Antibody Fv design against glucose-inhibited division protein B

The starting design is an antibody Fv modelled with both variable domains against glucose-inhibited division protein B from Oceanospirillales. It lies across several strands of the target, the loops beside them and a short helical stretch.

Target sequence: MIFDAGRRAAALALTVTLSLAGCDYRDAPEGAPLRALAAEPESYQGSLVATSGVVRGFDDPEHYWIEDEALNRVALAPMETARDHLGQRVQVVGTFHYEAGRGRWLEIRSLGPL

Starting design: VH: EVQLQQSGAELVKPGASVKLSCTASGFTSTSYSMHWVKQRPEQGLEWIGRIDLGSGVAKYDPKFQGKATITADTSSNTAYLQLSSLTSEDTAVYYCARDDTFGYWGQGTTLTVSS VL: DIVLTQSQKFMSTSVGDRVSVTCKASQNVYEEFAWYQQKPGQSPKALIYSHNHRYSGVPDRFTGSGSGTDFTLTISNVQSEDLAEYFCQQFYNASFTFGGGTKLEIK

Binder residues carry the prefix H: (heavy chain) or L: (light chain), and residues without a prefix belong to the target. Numbering is sequential along each chain and follows no antibody scheme.

In the heavy chain, H:Arg50, H:Asp52 and H:Asp100 form salt bridges with Glu67, Arg56 and Arg73, respectively. In the light chain, CDR-L1 covers the stretch from Tyr98 to Arg104 and reaches Pro41 and Glu42, CDR-L2 meets Phe58, Asp60, Pro61 and Gly101, and CDR-L3 rests on Leu71 and Arg73.

All structures and outcomes here are computed predictions, untested by experiment. Each step makes script-chosen substitutions in the best design so far, called the reference.

Step 1 is L:Glu31His, in CDR-L1. The glutamate hydrogen-bonds to Tyr98 and the Gly101 backbone while lying against Ala100 and Gly103. The binder with histidine is predicted to underperform the reference, so glutamate stays. The variant cannot be placed reliably on the target, perhaps because a shorter, mostly neutral ring cannot reproduce the carboxylate's hydrogen bonds.

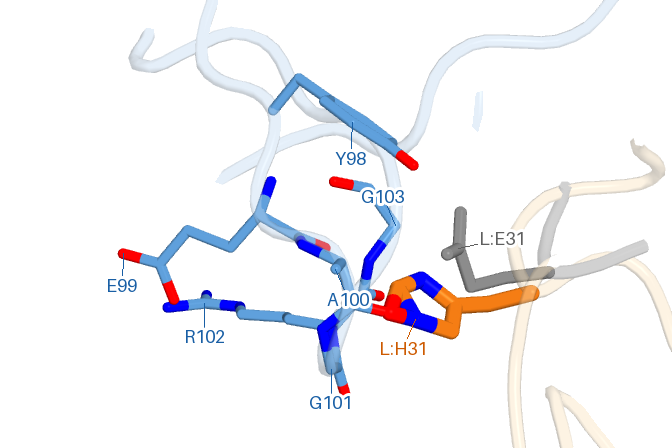
L:Glu31His beside Tyr98, Gly101 and Gly103, with the old side chain in gray, the new one in orange and target residues in blue. In every panel, a dashed line is a polar contact in that particular model; a bond that most other predictions lack is treated as absent in the text.

Step 2 is L:Glu32Ile, at the neighboring glutamate, which lies against Arg104 and forms a salt bridge with it. Predicted affinity for the target is reduced, and the substitution is dropped. No dependable binding arrangement emerges. The likely cost is the charge pairing, which a hydrocarbon side chain cannot offer to arginine.

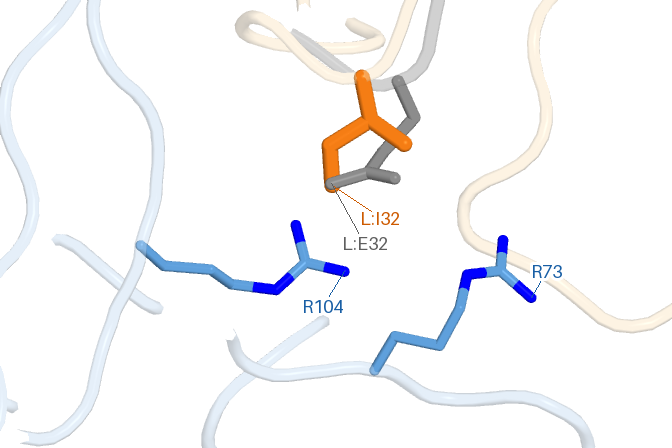
L:Glu32Ile near Arg73 and Arg104, with the variant overlaid on the reference pose.

Step 3 is H:Asp99Ser/L:Tyr49Gln. The CDR-H3 aspartate only grazes Gly57 and Phe58, while the framework tyrosine rests against Pro61 and His63. For this binder, the pair is expected to hinder binding, and neither is kept. The modelled placement is uncertain. Losing an aromatic face against proline and histidine could matter, but the two substitutions cannot be judged separately.

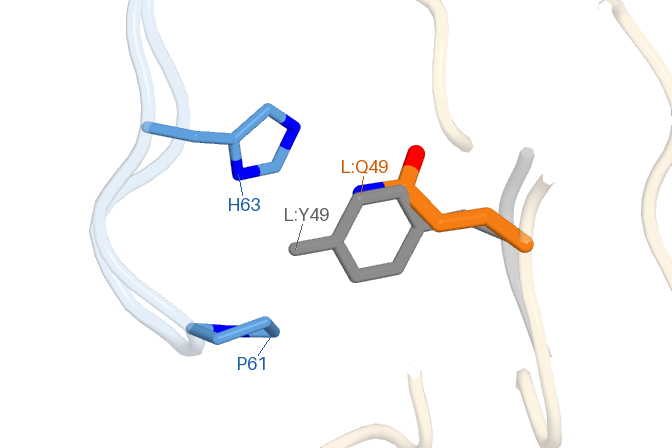
L:Tyr49Gln beside Pro61 and His63.

Step 4 is L:Glu31Met, again replacing the glutamate that bonds to Tyr98 and Gly101. Versus the reference, it is predicted to bind worse, so the starting design stands. Its contacts cannot be read with confidence. Methionine has comparable reach but accepts hydrogen bonds poorly, which suggests that length alone is insufficient here.

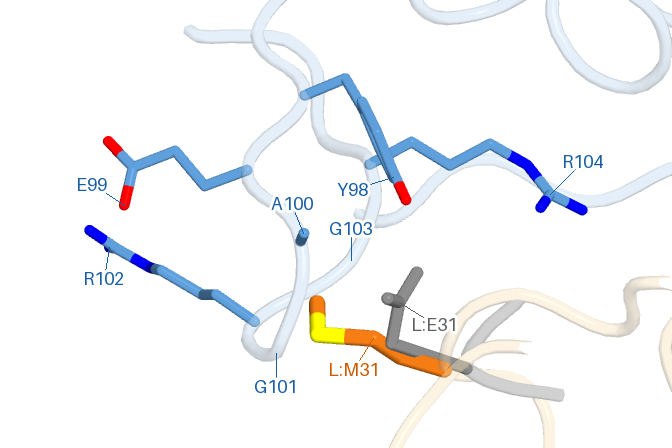
L:Glu31Met superimposed on the reference pose, alongside Tyr98 through Arg104.

Step 5 is H:Ser31Asn/L:Phe91Tyr. The CDR-H1 serine brushes Arg56 and Gly87, and the CDR-L3 phenylalanine lies against Arg73, bonding to it through its own backbone. In our computational screen, the pair is predicted to strengthen binding, and it becomes the reference. H:Asn31 uses its backbone to hydrogen-bond to Arg56 and settles against Gly87, while L:Tyr91 keeps the phenylalanine's contacts. A closer fit of CDR-H1 is plausible, although neither substitution is tested alone.

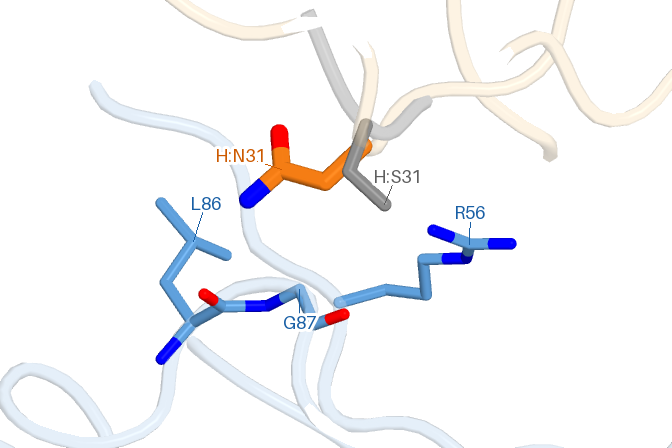
H:Ser31Asn with Arg56, Leu86 and Gly87.

Step 6 is H:Asn31Gln/L:Tyr92Ile. The asparagine contacts Arg56 and Gly87, and the CDR-L3 tyrosine rests on the helical residue Ala38 and hydrogen-bonds to its backbone. The binder with both substitutions is predicted to underperform the reference by a wide margin and is discarded. It has no trustworthy placement. Isoleucine lacks the tyrosine's ring and hydroxyl, and glutamine may be too long, so either could contribute.

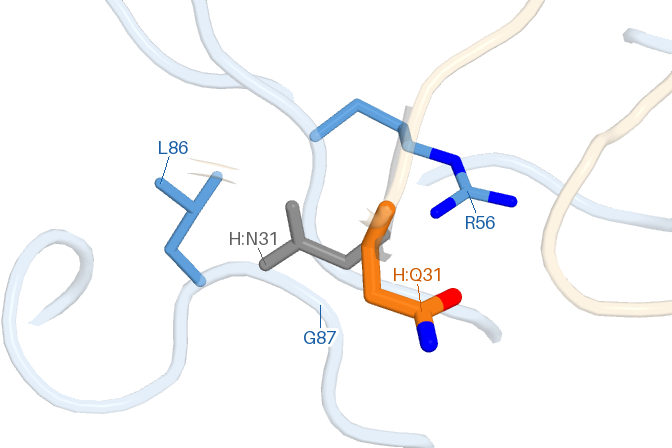
H:Asn31Gln with Arg56, Leu86 and Gly87.

Step 7 is L:Phe96Val, at a CDR-L3 ring that presses on Leu71. Computed affinity is reduced, and phenylalanine is retained. Valine hardly reaches Leu71, and although H:Asn31 gains a hydrogen bond to Arg56, this apparently does not repay the loss of hydrophobic cover over the leucine.

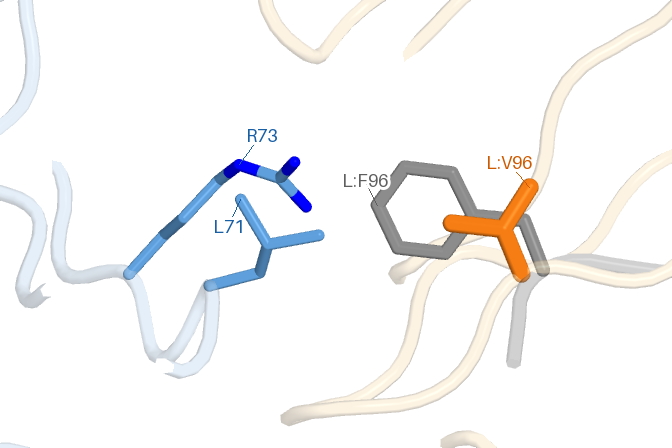
L:Phe96Val near Leu71 and Arg73.

Step 8 is H:Asp100Val, in CDR-H3. The aspartate forms a salt bridge with Arg73 but also sits near the like charge of Glu67. For this binder, the substitution is predicted to help binding, and it is carried forward. Valine nestles against Trp65 and Arg73. Nearby, H:Asp99 now meets Trp65, H:Arg98 bonds to the Gly57 backbone, and H:Arg50 is no longer close to the positive Arg56. Better packing and less repulsion probably outweigh the lost salt bridge.

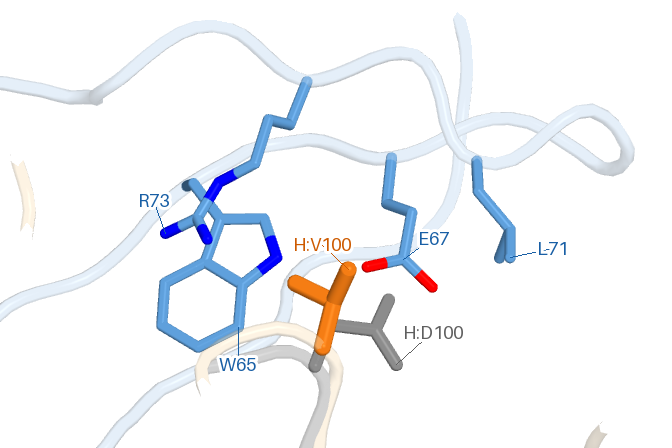
H:Asp100Val among Trp65, Glu67, Leu71 and Arg73.

Step 9 is L:Glu31Ala/L:Ala94Tyr. The glutamate still bonds to Tyr98 and Gly101, and the CDR-L3 alanine lightly contacts Ala70 and Leu71. Versus the reference, the pair is predicted to bind far worse and is rejected. The complex is too uncertain to interpret. Alanine cannot make the glutamate's hydrogen bonds, and tyrosine may crowd Leu71, but their shares in the loss are unknown.

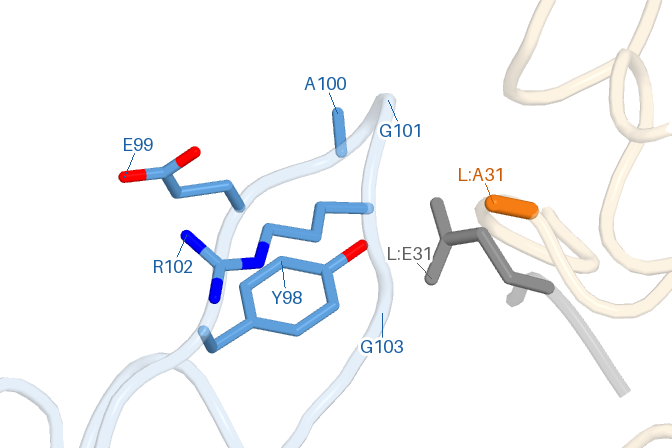
L:Glu31Ala beside Tyr98 through Gly103.

Step 10 is H:Asp99Thr, at the aspartate that now leans on Trp65. In our screen, it is predicted to weaken binding greatly, so aspartate stays. There are no reliable new contacts to explain this. The aspartate may help shape CDR-H3 in a way that a neutral hydroxyl side chain cannot, which would also fit the serine in step 3.

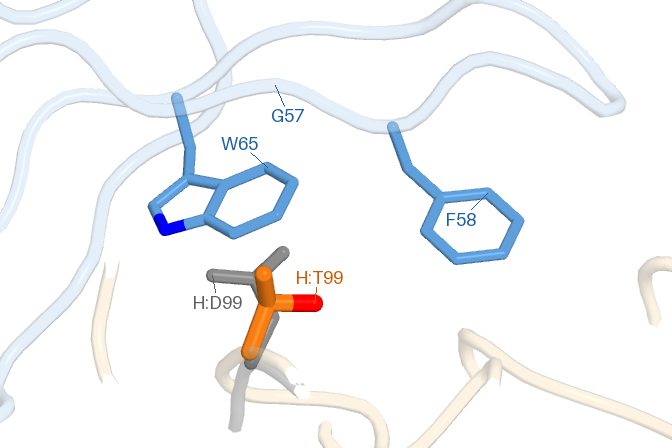
H:Asp99Thr overlaid on the reference pose, near Gly57, Phe58 and Trp65.

Step 11 is H:Tyr32Asp, at a CDR-H1 tyrosine in marginal contact with Arg56. The binder with aspartate is expected to fall far short of the reference and is set aside. Aspartate only skims Arg56 and Gly57. Elsewhere, H:Arg98 loses its bond to Gly57, L:Glu31 loses its packing against Tyr98, and L:Ser56 trades a backbone-to-backbone bond with Asp60 for another hydrogen bond to that residue. These scattered changes suggest that the ring supports the binder's loops and how they sit on the target.

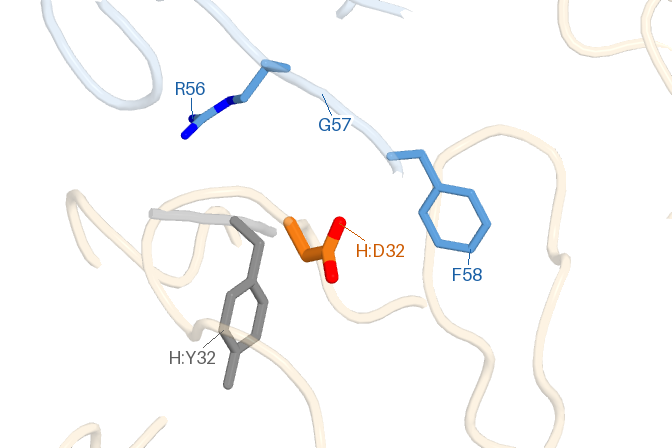
H:Tyr32Asp with Arg56, Gly57 and Phe58.

Step 12 is L:Glu31Asn, putting a shorter, neutral amide in place of the carboxylate held by Tyr98 and Gly101. Predicted affinity is sharply reduced, and the reference is unchanged. Asparagine keeps contact only with Gly103, and H:Arg50 again approaches the like charge of Arg56. Together with the other variants here, this suggests that the site needs both glutamate's reach and its hydrogen-bonding carboxylate.

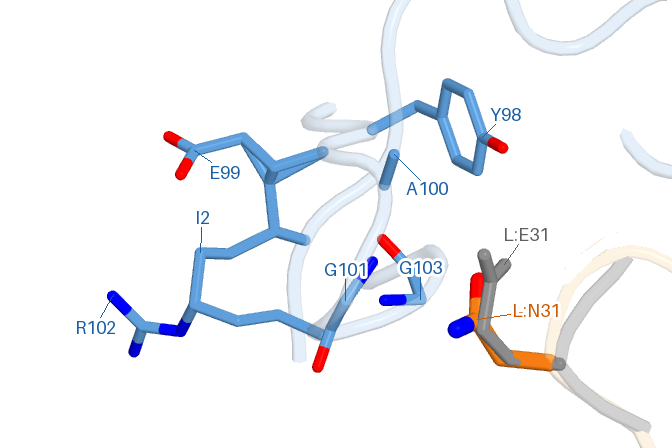
L:Glu31Asn with Ile2 and Tyr98 through Gly103.

Step 13 is H:Asp52Glu, lengthening the CDR-H2 acid that pairs with Arg56. For this binder, the substitution is modelled as hindering binding and is not kept. Glutamate preserves the salt bridge and adds packing against Arg56, so the contacts do not explain the result. The longer, more flexible side chain may cost more to hold in place.

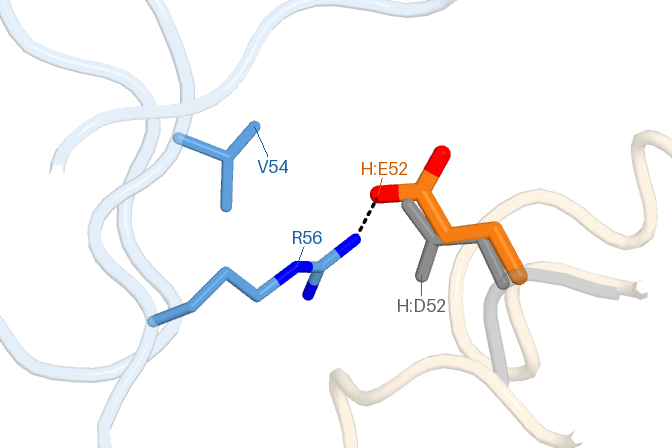
H:Asp52Glu beside Val54 and Arg56.

Step 14 is H:Asp52Phe, exchanging the same partner of Arg56 for an aromatic ring. Versus the reference, it is predicted to bind far worse, and aspartate remains. The variant finds no convincing position on the target. Phenylalanine removes the charge and adds bulk, so both results at this position point to a preference for a compact acid.

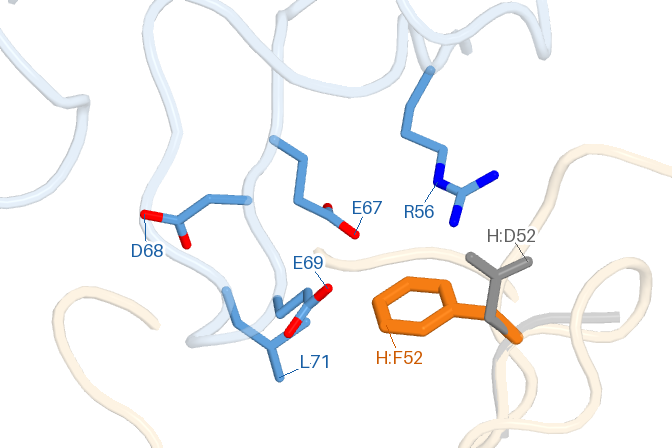
H:Asp52Phe superimposed on the reference pose, near Arg56, Glu67, Glu69 and Leu71.

Step 15 is H:Gly103Arg/L:Tyr91Ser. The CDR-H3 glycine just reaches Phe58, and the tyrosine lies against Arg73. In our screen, the pair is predicted to weaken binding severely and is dropped. Arginine forms a salt bridge with Asp60, serine hydrogen-bonds to Arg73, and L:Ser56 gains a bond to Asp60. However, the binder shifts, losing the H:Arg98 bond to Gly57 and the packing of H:Asp99 with Trp65 and of L:Tyr49 with His63. The new polar contacts seem not to compensate, though neither substitution can be singled out.

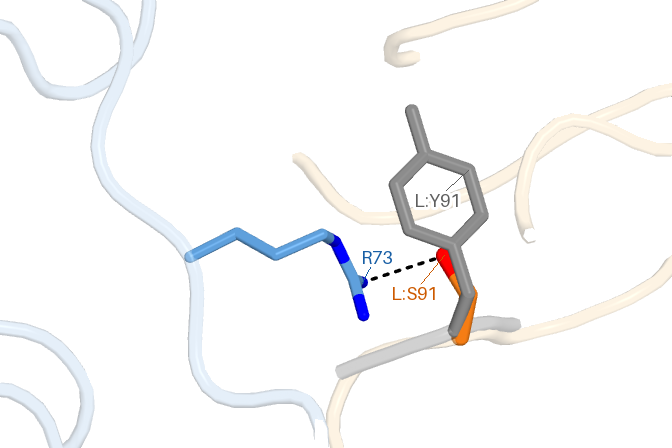
L:Tyr91Ser beside Arg73.

Step 16 is L:Tyr92Gly, removing the side chain that rests on Ala38 and bonds to its backbone. The binder with glycine is predicted to underperform the reference, so tyrosine is kept. Glycine makes no lasting contact with the target, and the H:Arg98 bond to Gly57 disappears. The ring probably anchors CDR-L3 to the helix, a reading consistent with step 6.

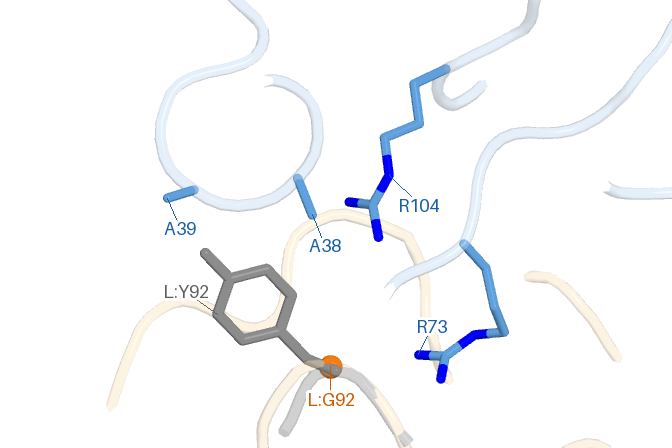
L:Tyr92Gly with Ala38, Ala39, Arg73 and Arg104.

Step 17 is H:Thr101Glu, in CDR-H3. The threonine touches Trp65 in the starting design but has no consistent target contact in the reference. Predicted affinity is greatly improved, and the variant becomes the reference. Glutamate lies along Trp65, hydrogen-bonds to His63 and forms a salt bridge with Arg73. H:Asn31 also gains contact with Leu86, L:Tyr92 meets Arg104 and L:Ser56 adds a bond to Asp60, while H:Arg98 loses its bond to Gly57. The longer acid likely reaches partners that threonine cannot, restoring a CDR-H3 charge pair with Arg73 without coming close to Glu67.

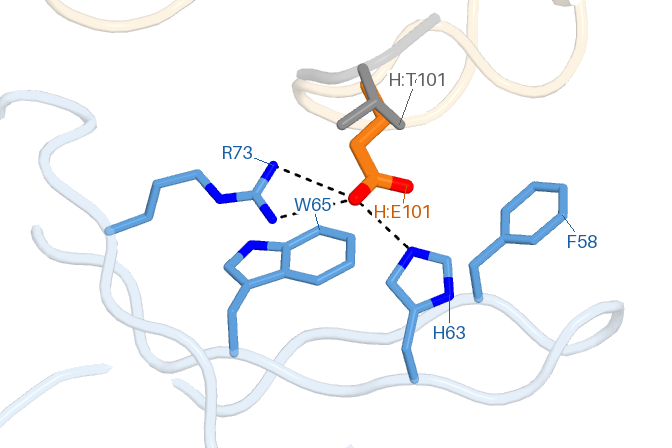
H:Thr101Glu among Phe58, His63, Trp65 and Arg73.

The best design overall carries H:Ser31Asn/H:Asp100Val/H:Thr101Glu/L:Phe91Tyr. It is predicted to bind far better than the starting design, and its interface is modelled with confidence.

Final design: VH: EVQLQQSGAELVKPGASVKLSCTASGFTSTNYSMHWVKQRPEQGLEWIGRIDLGSGVAKYDPKFQGKATITADTSSNTAYLQLSSLTSEDTAVYYCARDVEFGYWGQGTTLTVSS VL: DIVLTQSQKFMSTSVGDRVSVTCKASQNVYEEFAWYQQKPGQSPKALIYSHNHRYSGVPDRFTGSGSGTDFTLTISNVQSEDLAEYFCQQYYNASFTFGGGTKLEIK

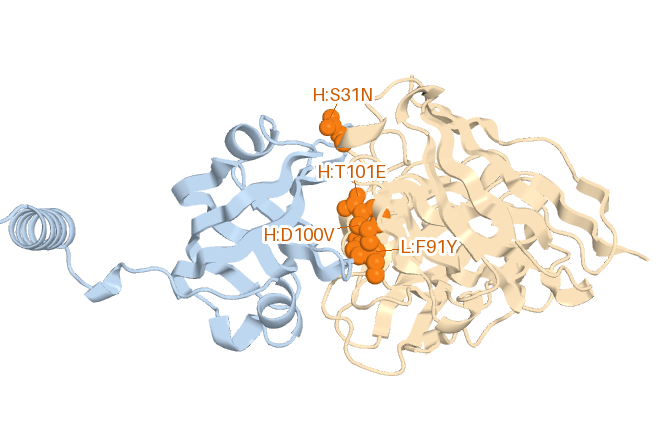
The whole final complex, with the target in pale blue, the binder in pale orange and the side chains that differ from the start as orange spheres.

Against this target, the predictions favor precisely placed acids supported by nonpolar packing. At the patch formed by His63, Trp65 and Arg73, they favor a small hydrophobic residue, H:Val100, next to a long acid, H:Glu101, with H:Asp99 retained. They also prefer L:Glu31 for its hydrogen bonds to Tyr98 and Gly101, L:Glu32 near Arg73 and Arg104, and the short H:Asp52 opposite Arg56.

Around these, the predictions favor aromatic rings: L:Phe96 over Leu71, L:Tyr92 against Ala38, and H:Tyr32 despite its slight contact. Support for H:Asn31, L:Tyr91 and L:Tyr49, and for keeping H:Gly103 and L:Ala94 small, comes only from paired substitutions. The changes they disfavor are trimming the interface rings, neutralizing or resizing the well-matched acids, placing an acid beside Glu67, and adding polar contacts at the price of shifting the binder off its existing ones.